The target is a bacterial protein containing a START domain of the coenzyme Q-binding COQ10 type, and the sequence used here may cover just that domain. Its binding site combines strands with accessible backbone, a leucine-rich loop, and a largely hydrophobic patch where another loop leads into a helix.

Target sequence: MVQRLDNCISLRRQDGGILAEMTVQAGLERTWRVLTSFEEMEAHLSGLKRSRILKRNGNHQLVEQTATVGTSLLPLTFKLVMEVVEERPFLYFNQRLGSFTSFSGHWWVDPESGGNGTRIHYYLEASLARGWKGRPFEYHLRGMILQNLQELALWIDNGGI

The starting design is an 85-residue helical minibinder: NALLKVEKIFKPHLKVLKKAISKIIKEDADNLDKIFKAVDEIADKFIKKLGAKDKKAQELIKDLVYGIFFQEFADFNYDRQKENQ

This is the structural model for those sequences.
């Protein structure tokens, strides 16, 4: 059975990456505040062991994160330093230094159709090994995205920041 | 269950496997086909060593060996990128 997610979380392949979408009960302003509150994320996302803003200059930030991905056998730990650019309603990111060969994408938000909530979109392209397209890595990556989105939605819907 | 049994048997070998896989990565960093072949061979040898006849147990062993590979390659990527700074 396809798990019915309370926030209608969906993941699909798109353009060499993964596109995820969900809805939350907060309005645009509070949703955006949560998505840009990088240092508060480690208290709410169990797979994020560290999330720190190293430098901020206007709408540009350098963010350091240490993430774990649950596996059936062993948890994996990834470290990255991301350049983040805030151009509301878009939040762009790309790895500057880290565990991945490449890690980039963006978030964006818009009003929920037919409701008072917010629709959150997340696009990620990630590669661990050059030219590598093995299913085991994508499986772990999808699991990380799903878990993070589930916990993010819970944080937002429980009042957020 | 089968997952817990595989993990218990596999745990004493983690250190040796991490070292072997790390060495393969460092020696052939730009030849992923060769690296994957070597990792597959390690997984196959370990399945035989553990006497795993059940297909589920074999897949769990493969998942574990590939998990070690992903972690070692992630560490290699980080170290290499940091050196180039």
């Amino acid at each position: 059975m396809v798990q019915r997610l309370d926030n209608c979380i969906s993941l699909r392949r798109q353009d060499g990456g993964i596109l995820a979408e969900m809805t939350v009960q907060a309005g645009l302003e509070r949703t955006w505040r949560v998505l840009t509150s990088f240092e508060e994320m480690e208290a709410h996302l169990s797979g994020l062991k560290r999330s720190r803003i190293l430098k901020r200059n206007g709408n540009h930030q350098l963010v350091e994160q240490t993430a774990t991905v649950g596996t059936s056998l062993l948890p994996l730990t990834f470290k990255l330093v991301m350049e983040v650019v805030e151009e509301r309603p878009f939040l762009y990111f790309n790895q500057r230094l880290g565990s991945f060969t490449s890690f980039s994408g963006h978030w964006w938000v818009d009003p929920e159709s037919g409701g008072n909530g917010t629709r959150i979109h997340y696009y990620l392209e990630a590669s661990l090994a050059r030219g590598w397209k093995g299913r085991p890595f994508e499986y772990h990556l999808r699991g990380m995205i799903l878990q993070n989105l589930q916990e993010l939605a819970l944080w937002i819907d429980n009042g957020g920041i | 269950n089968a997952l817990l049994k595989v993990e218990k048997i596999f745990k004493p070998h983690l250190k040796v496997l991490k070292k072997a896989i790390s060495k393969i990565i460092k020696e052939d960093a730009d030849n992923l086909d060769k690296i994957f072949k070597a990792v597959d061979e390690i997984a196959d040898k370990f399945i035989k060593k553990l006497g795993a006849k059940d297909k589920k147990a074999q897949e769990l062993i493969k998942d574990l060996v590939y998990g070690i590979f992903f972690q070692e390659f992630a560490d290699f990527n980080y170290d290499r990128q940091k050196e180039n700074q």

Every structure and outcome here comes from computation, so binding is predicted and never measured.

The binder's third helix makes most of the starting contacts. Its first helix reaches target Leu73, and its second reaches target Ala129 and Arg130. Each trial mutates the parent sequence, meaning the best design so far, and is compared with it.

## Trial 1: Phe36 to Met, Gln81 to Asn

Binder Phe36, in the second helix, has no consistent target contact. Gln81, in the third, touches target Leu97 and hydrogen-bonds to the backbone of Gly98 and Phe100. With Met and Asn in their places, predicted affinity is lower, and the parent sequence stays.

Met36 and binder Phe69 now meet target Trp132. Asn81 keeps only the Gly98 bond, and binder Tyr78 also loses Leu97. Those losses may outweigh the gains, but neither mutation can be blamed alone.

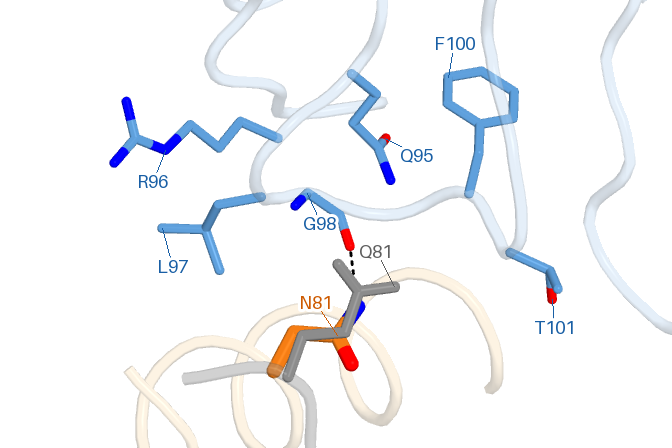
Binder Gln81 to Asn near target Leu97, Gly98 and Phe100, with the old side chain gray, the new one orange and target residues blue. Dashes in these pictures mark polar contacts in a single prediction; a bond that most other predictions lack is treated as absent in the text.

## Trial 2: Tyr78 to Asn

Tyr78, on the binder's third helix, lies against target Lys79, Leu97 and Gly98. Changing it to Asn is predicted to diminish binding sharply, and the mutation is dropped.

The variant cannot be placed reliably on the target. A small polar amide probably cannot replace the broad surface that the aromatic ring lays across these strands.

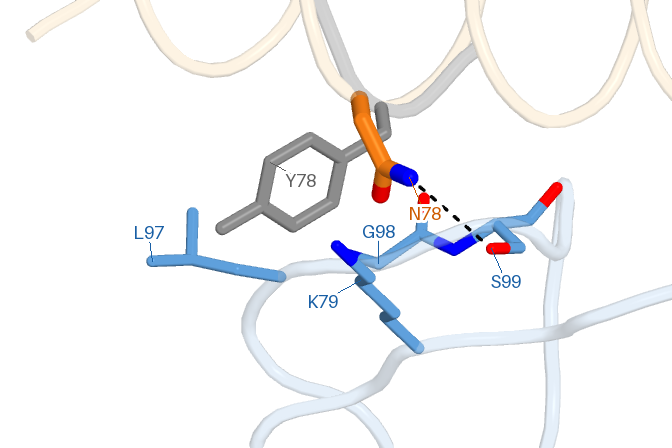
Binder Tyr78 to Asn beside target Lys79, Leu97 and Gly98.

## Trial 3: Glu7 to Lys, Leu32 to Ile

Glu7, in the binder's first helix, touches target Leu73, while Leu32, in its second, touches target Ala129 and Arg130. The variant with Lys and Ile ranks higher and becomes the parent sequence.

Lys7 still meets Leu73. Ile32 keeps Ala129 and trades Arg130 for Gly131 and Trp132, and binder Tyr78 gains a backbone-to-backbone hydrogen bond with target Gly98. Isoleucine's branching may fit the loop better, though the charge reversal at position 7 could also contribute.

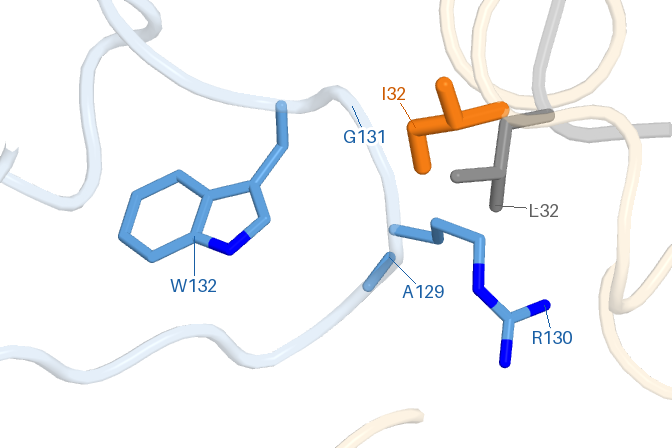
Binder Leu32 to Ile beside the target loop from Ala129 to Trp132.

## Trial 4: Gln71 to Met, Asn77 to Asp

Both of these third-helix amides hydrogen-bond to target backbone: binder Gln71 to Thr77, and binder Asn77 to Ser99 and Leu128. Asn77 also rests against target Ser99 and Phe100. The double mutation ranks far lower and is discarded.

No dependable complex emerges, so the new contacts are unknown. Methionine lacks glutamine's polar amide, and aspartate replaces a hydrogen-bond donor with a negative charge. Either change could disrupt the pairing with the target backbone.

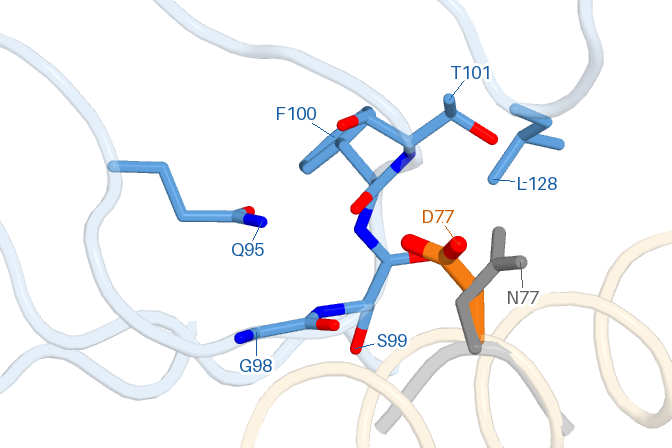
Binder Asn77 to Asp, overlaid on the parent's pose, near target Ser99, Phe100 and Leu128.

## Trial 5: Ile32 to Glu, Gln85 to Asn

Binder Ile32 sits against target Ala129, Gly131 and Trp132, and the binder's terminal Gln85 touches target Leu97. Together, the mutations are predicted to be harmful, so neither is kept.

Glu32 touches Ala129 and Arg130 and bonds to the backbone of Arg130 and Gly131, but leaves Trp132. Asn85 only grazes Leu97. Elsewhere, binder Ile68 gains target Leu74 and binder Phe70 loses target His140. The new hydrogen bonds may not repay the lost packing and the cost of drawing a charge out of water.

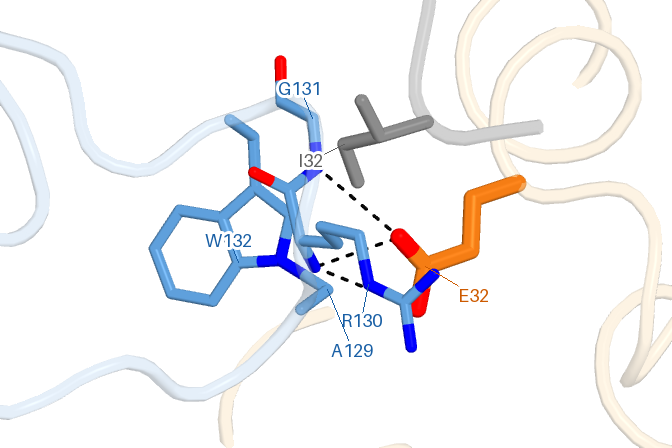
Binder Ile32 to Glu with target Ala129, Arg130, Gly131 and Trp132.

## Trial 6: Leu64 to Met, Ile68 to Val

On the binder's third helix, Leu64 contacts target Leu73 and Leu74, while Ile68 has no stable partner. Substituting Met and Val leaves predicted affinity about the same, and the parent sequence stands.

Met64 holds only Leu73, and Val68 brushes Leu74. This part of the interface seems to tolerate modest exchanges among hydrophobic side chains.

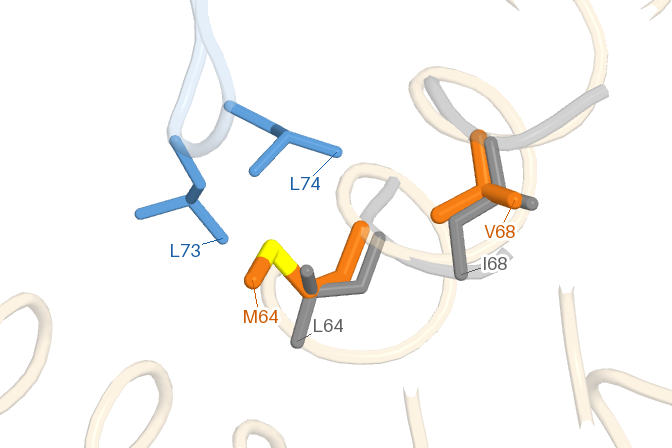
Binder Leu64 to Met and Ile68 to Val facing target Leu73 and Leu74.

## Trial 7: Gln81 to Leu, Lys82 to Phe

In the current parent sequence, Gln81 hydrogen-bonds to target Gln95 and the backbone of Gly98 and Phe100. Its neighbor Lys82 just reaches target Leu97. The Leu and Phe variant underperforms badly in silico and is set aside.

Its position on the target is too uncertain to read contacts from. Leucine's inability to form side-chain hydrogen bonds is a plausible cause, although the bulky Phe82 may share responsibility.

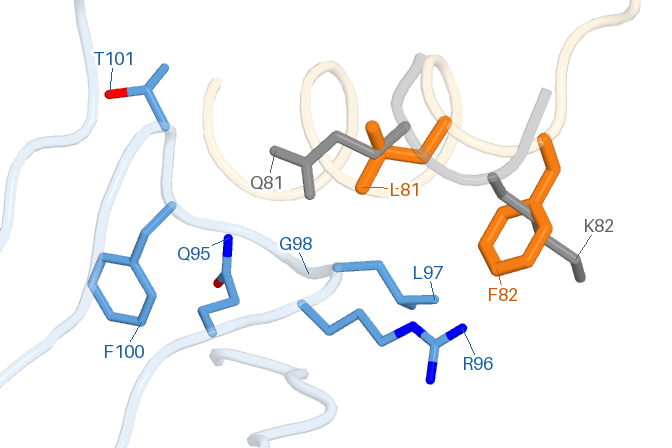
Binder Gln81 to Leu and Lys82 to Phe near target Gln95, Leu97, Gly98 and Phe100.

## Trial 8: Gln81 to Ser

Binder Gln81, with its bonds to target Gln95, Gly98 and Phe100, now changes alone to serine. The mutation is predicted to be harmless, but offers no gain and is not adopted.

Ser81 keeps the Gly98 bond and touches target Leu97, while binder Ile68 picks up target Leu74. A small hydroxyl apparently suffices, suggesting that glutamine's full network is dispensable. Asn81 also keeps that bond in trial 1, so the decline there may involve Met36 or the lost Leu97 contacts.

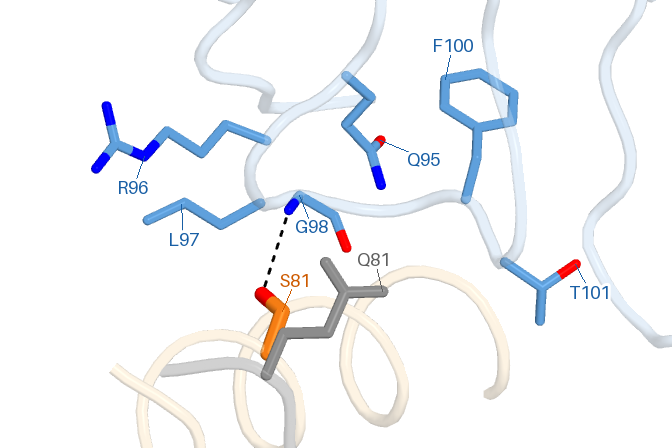
Binder Gln81 to Ser beside the target segment from Gln95 to Thr101.

## Trial 9: Leu64 to Met, Ile68 to Phe

Binder Leu64, which touches target Leu73 and Leu74, again becomes Met, and the unengaged Ile68 becomes Phe. This design ranks lower, leaving the parent sequence in place.

Both new side chains contact Leu74, Met64 is off Leu73, and binder Phe36 gains target Pro136. Only position 68 differs from trial 6, which points to the phenylalanine. Alongside Met64, its ring may crowd the leucine-rich loop.

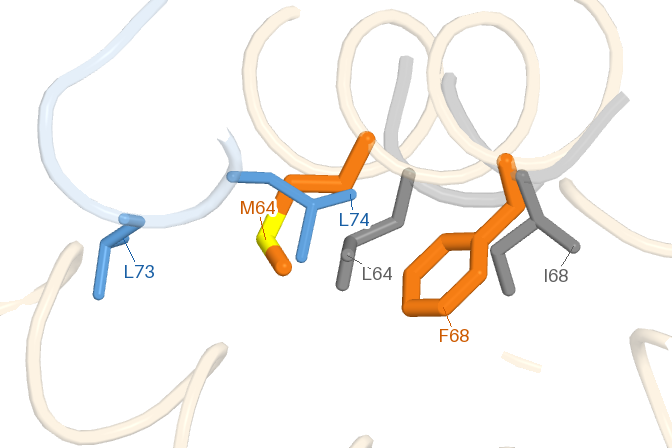
Binder Leu64 to Met and Ile68 to Phe facing target Leu73 and Leu74.

## Trial 10: Lys7 to Tyr

Binder Lys7 leans on target Leu73. Tyrosine here makes little difference to predicted binding, so lysine stays.

Tyr7 keeps that contact, while binder Leu3 and Leu4 gain target Thr71 and Leu73, respectively. Glu, Lys and Tyr all reach the same leucine, suggesting that this contact needs no particular chemistry.

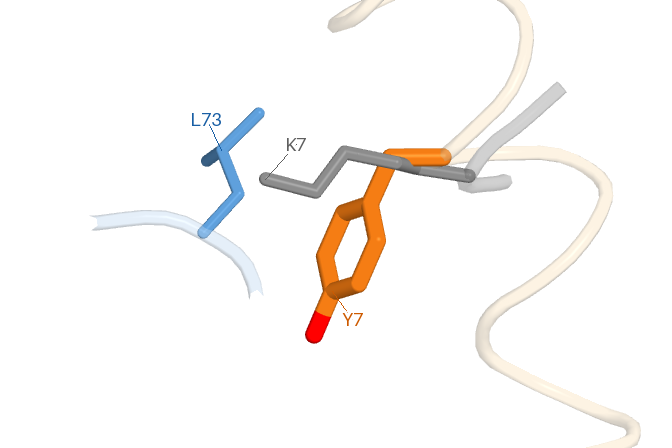
Binder Lys7 to Tyr next to target Leu73.

## Trial 11: Gly67 to Leu

Gly67, in the binder's third helix, makes only glancing contact with target Leu74 and Leu76. Mutating it to Leu is predicted to boost binding, and the variant becomes the parent sequence.

Leu67 nestles among target Leu73, Leu74, Leu76 and His140, and binder Leu3 gains target Ser72. The new side chain probably fills a hydrophobic gap that glycine leaves open. Leucine also favors helices much more than glycine does, which may steady the binder.

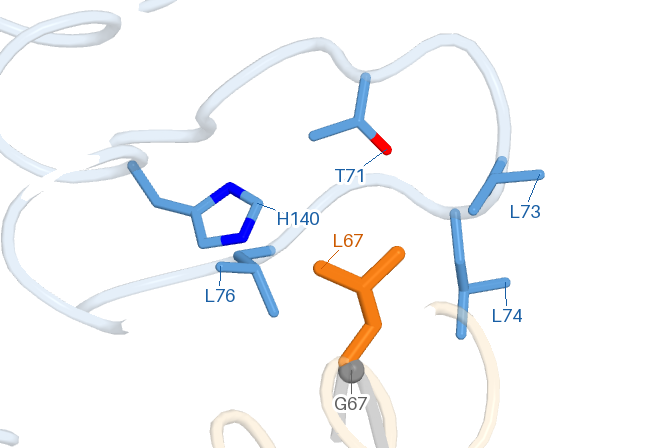
Binder Gly67 to Leu among target Leu73, Leu74, Leu76 and His140.

## Trial 12: Leu3 to Ile

Near the start of the binder's first helix, Leu3 touches target Ser72 and Leu73. The isoleucine variant ranks about level with the parent sequence and is not carried forward.

Ile3 retains only Ser72. Other binder residues already cover target Leu73, which may explain why the loss matters so little.

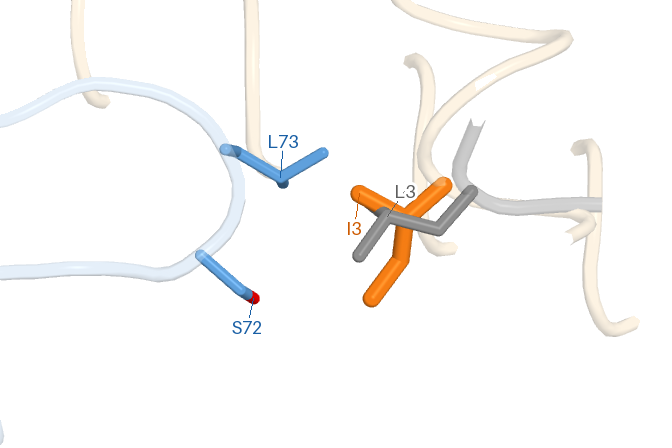
Binder Leu3 to Ile beside target Ser72 and Leu73.

## Trial 13: Ile47 to Ala, Phe73 to Leu

Ile47, in the binder's second helix, makes no lasting target contact. Phe73, in its third, rests on target Leu128 and Ala129. With Ala and Leu, predicted affinity is higher, and both mutations enter the parent sequence.

Ala47 likewise has no target partner, and the binder's new Leu73 keeps only Leu128. The contacts do not explain the improvement, and neither mutation can be credited separately.

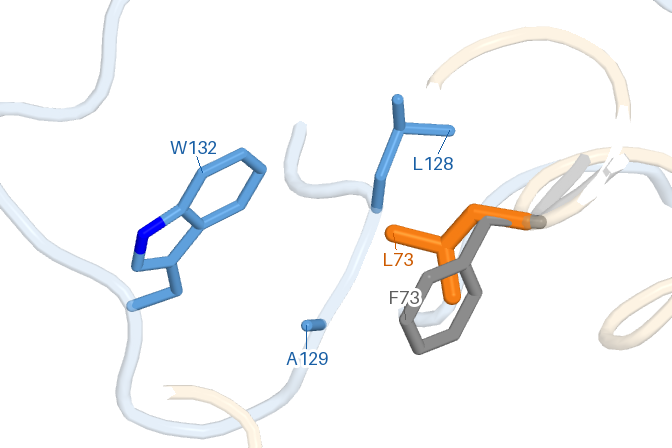
Binder Phe73 to Leu near target Leu128, Ala129 and Trp132.

## Trial 14: Phe70 to Val, Gln81 to Ser

Phe70, on the binder's third helix, spans target Leu76, Leu128, Trp132, Pro136, Phe137 and His140. Binder Gln81 still bonds to target Gln95, Gly98 and Phe100. Shrinking both is roughly neutral in silico, and the parent sequence is retained.

Val70 touches target Leu76, Phe78 and Leu128, while Ser81 bonds to Gly98 and touches Leu97. Binder Leu64, Leu73 and Gln85 gain target Leu74, Trp132 and Leu97, respectively, as binder Ala74 loses Ser99 and Tyr78 loses Leu97. Repacking by neighbors may compensate for the missing ring.

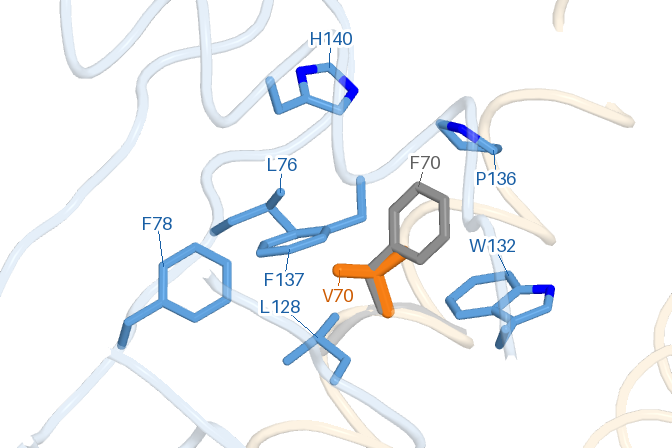
Binder Phe70 to Val amid target Leu76, Phe78, Leu128, Trp132, Pro136, Phe137 and His140.

## Trial 15: Gln81 to Ser

Serine alone now replaces binder Gln81, the partner of target Gln95, Gly98 and Phe100, in the updated parent sequence. Predicted affinity is essentially unchanged, and glutamine remains.

Ser81 again bonds to Gly98 and touches Leu97. Binder Lys7 gains target Leu73 as binder Leu60 and Asp63 lose it, while binder Gln85 gains Leu97 and Ala74 loses Ser99. The Gly98 bond again appears sufficient, and comparison with trial 14 suggests that Val70 is itself close to neutral.

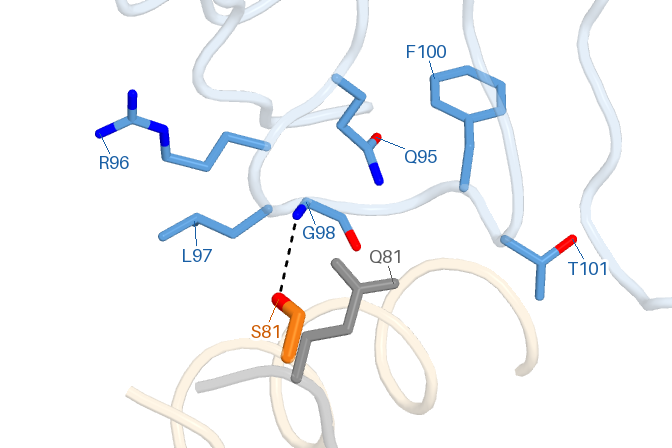
Binder Gln81 to Ser with target Gln95, Leu97, Gly98 and Phe100.

## Trial 16: Lys82 to Leu

Lys82, near the end of the binder's third helix, skims target Leu97. Leucine here is predicted neither to help nor to harm, and is not kept.

Leu82 makes fuller contact with Leu97. At the rim of the interface, that extra hydrophobic contact may be too exposed to add much.

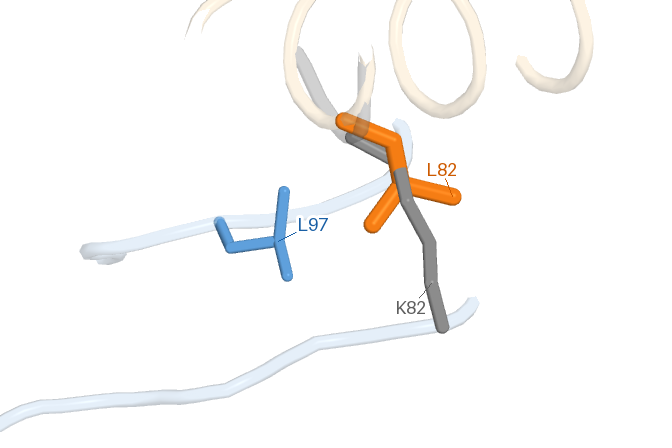
Binder Lys82 to Leu next to target Leu97.

## The best design and what the target favors

The best design comes from trial 13 and ranks far higher than the start, with a confidently predicted interface. It carries Glu7 to Lys, Leu32 to Ile, Ile47 to Ala, Gly67 to Leu and Phe73 to Leu.

Final sequence: NALLKVKKIFKPHLKVLKKAISKIIKEDADNIDKIFKAVDEIADKFAKKLGAKDKKAQELIKDLVYLIFFQELADFNYDRQKENQ

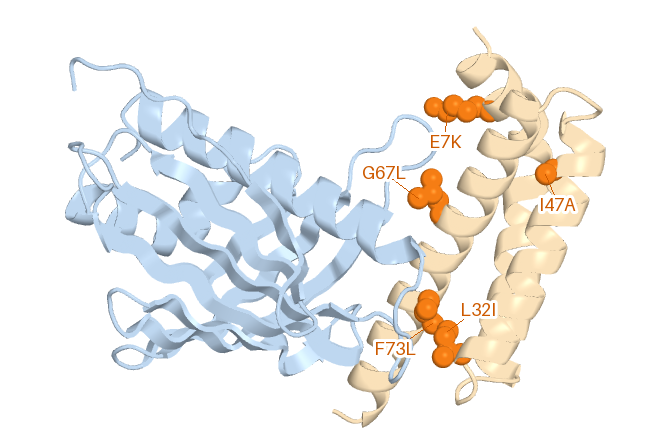
The whole final complex, with the target pale blue, the binder pale orange and side chains that differ from the start as orange spheres.

The predictions favor a third helix that offers hydrophobic side chains to the target's leucine-rich loop and neighboring patch, then polar groups to its accessible backbone. Leucine at binder position 67 is the clearest single gain. Position 70 accepts Phe or Val, and position 64 accepts Leu or, alongside Val68, Met. Binder Ile32 against target Trp132 and binder Leu73 against target Leu128 both belong to favored designs, though each arrives with a second mutation.

Farther along the helix, the predictions favor keeping the aromatic Tyr78, the amides Gln71 and Asn77 (tested only as a pair), and Gln or Ser at position 81 to bond with target Gly98. They strongly disfavor Asn78, Met71 with Asp77, and Leu81 with Phe82. They also count against Phe68 beside Met64, Glu32 with Asn85, and Met36 with Asn81. Single mutations at binder positions 3, 7 and 82 change little, so the best prospects for predicted affinity lie in filling hydrophobic space within the interface while preserving Tyr78 and the hydrogen bonds to the target's backbone.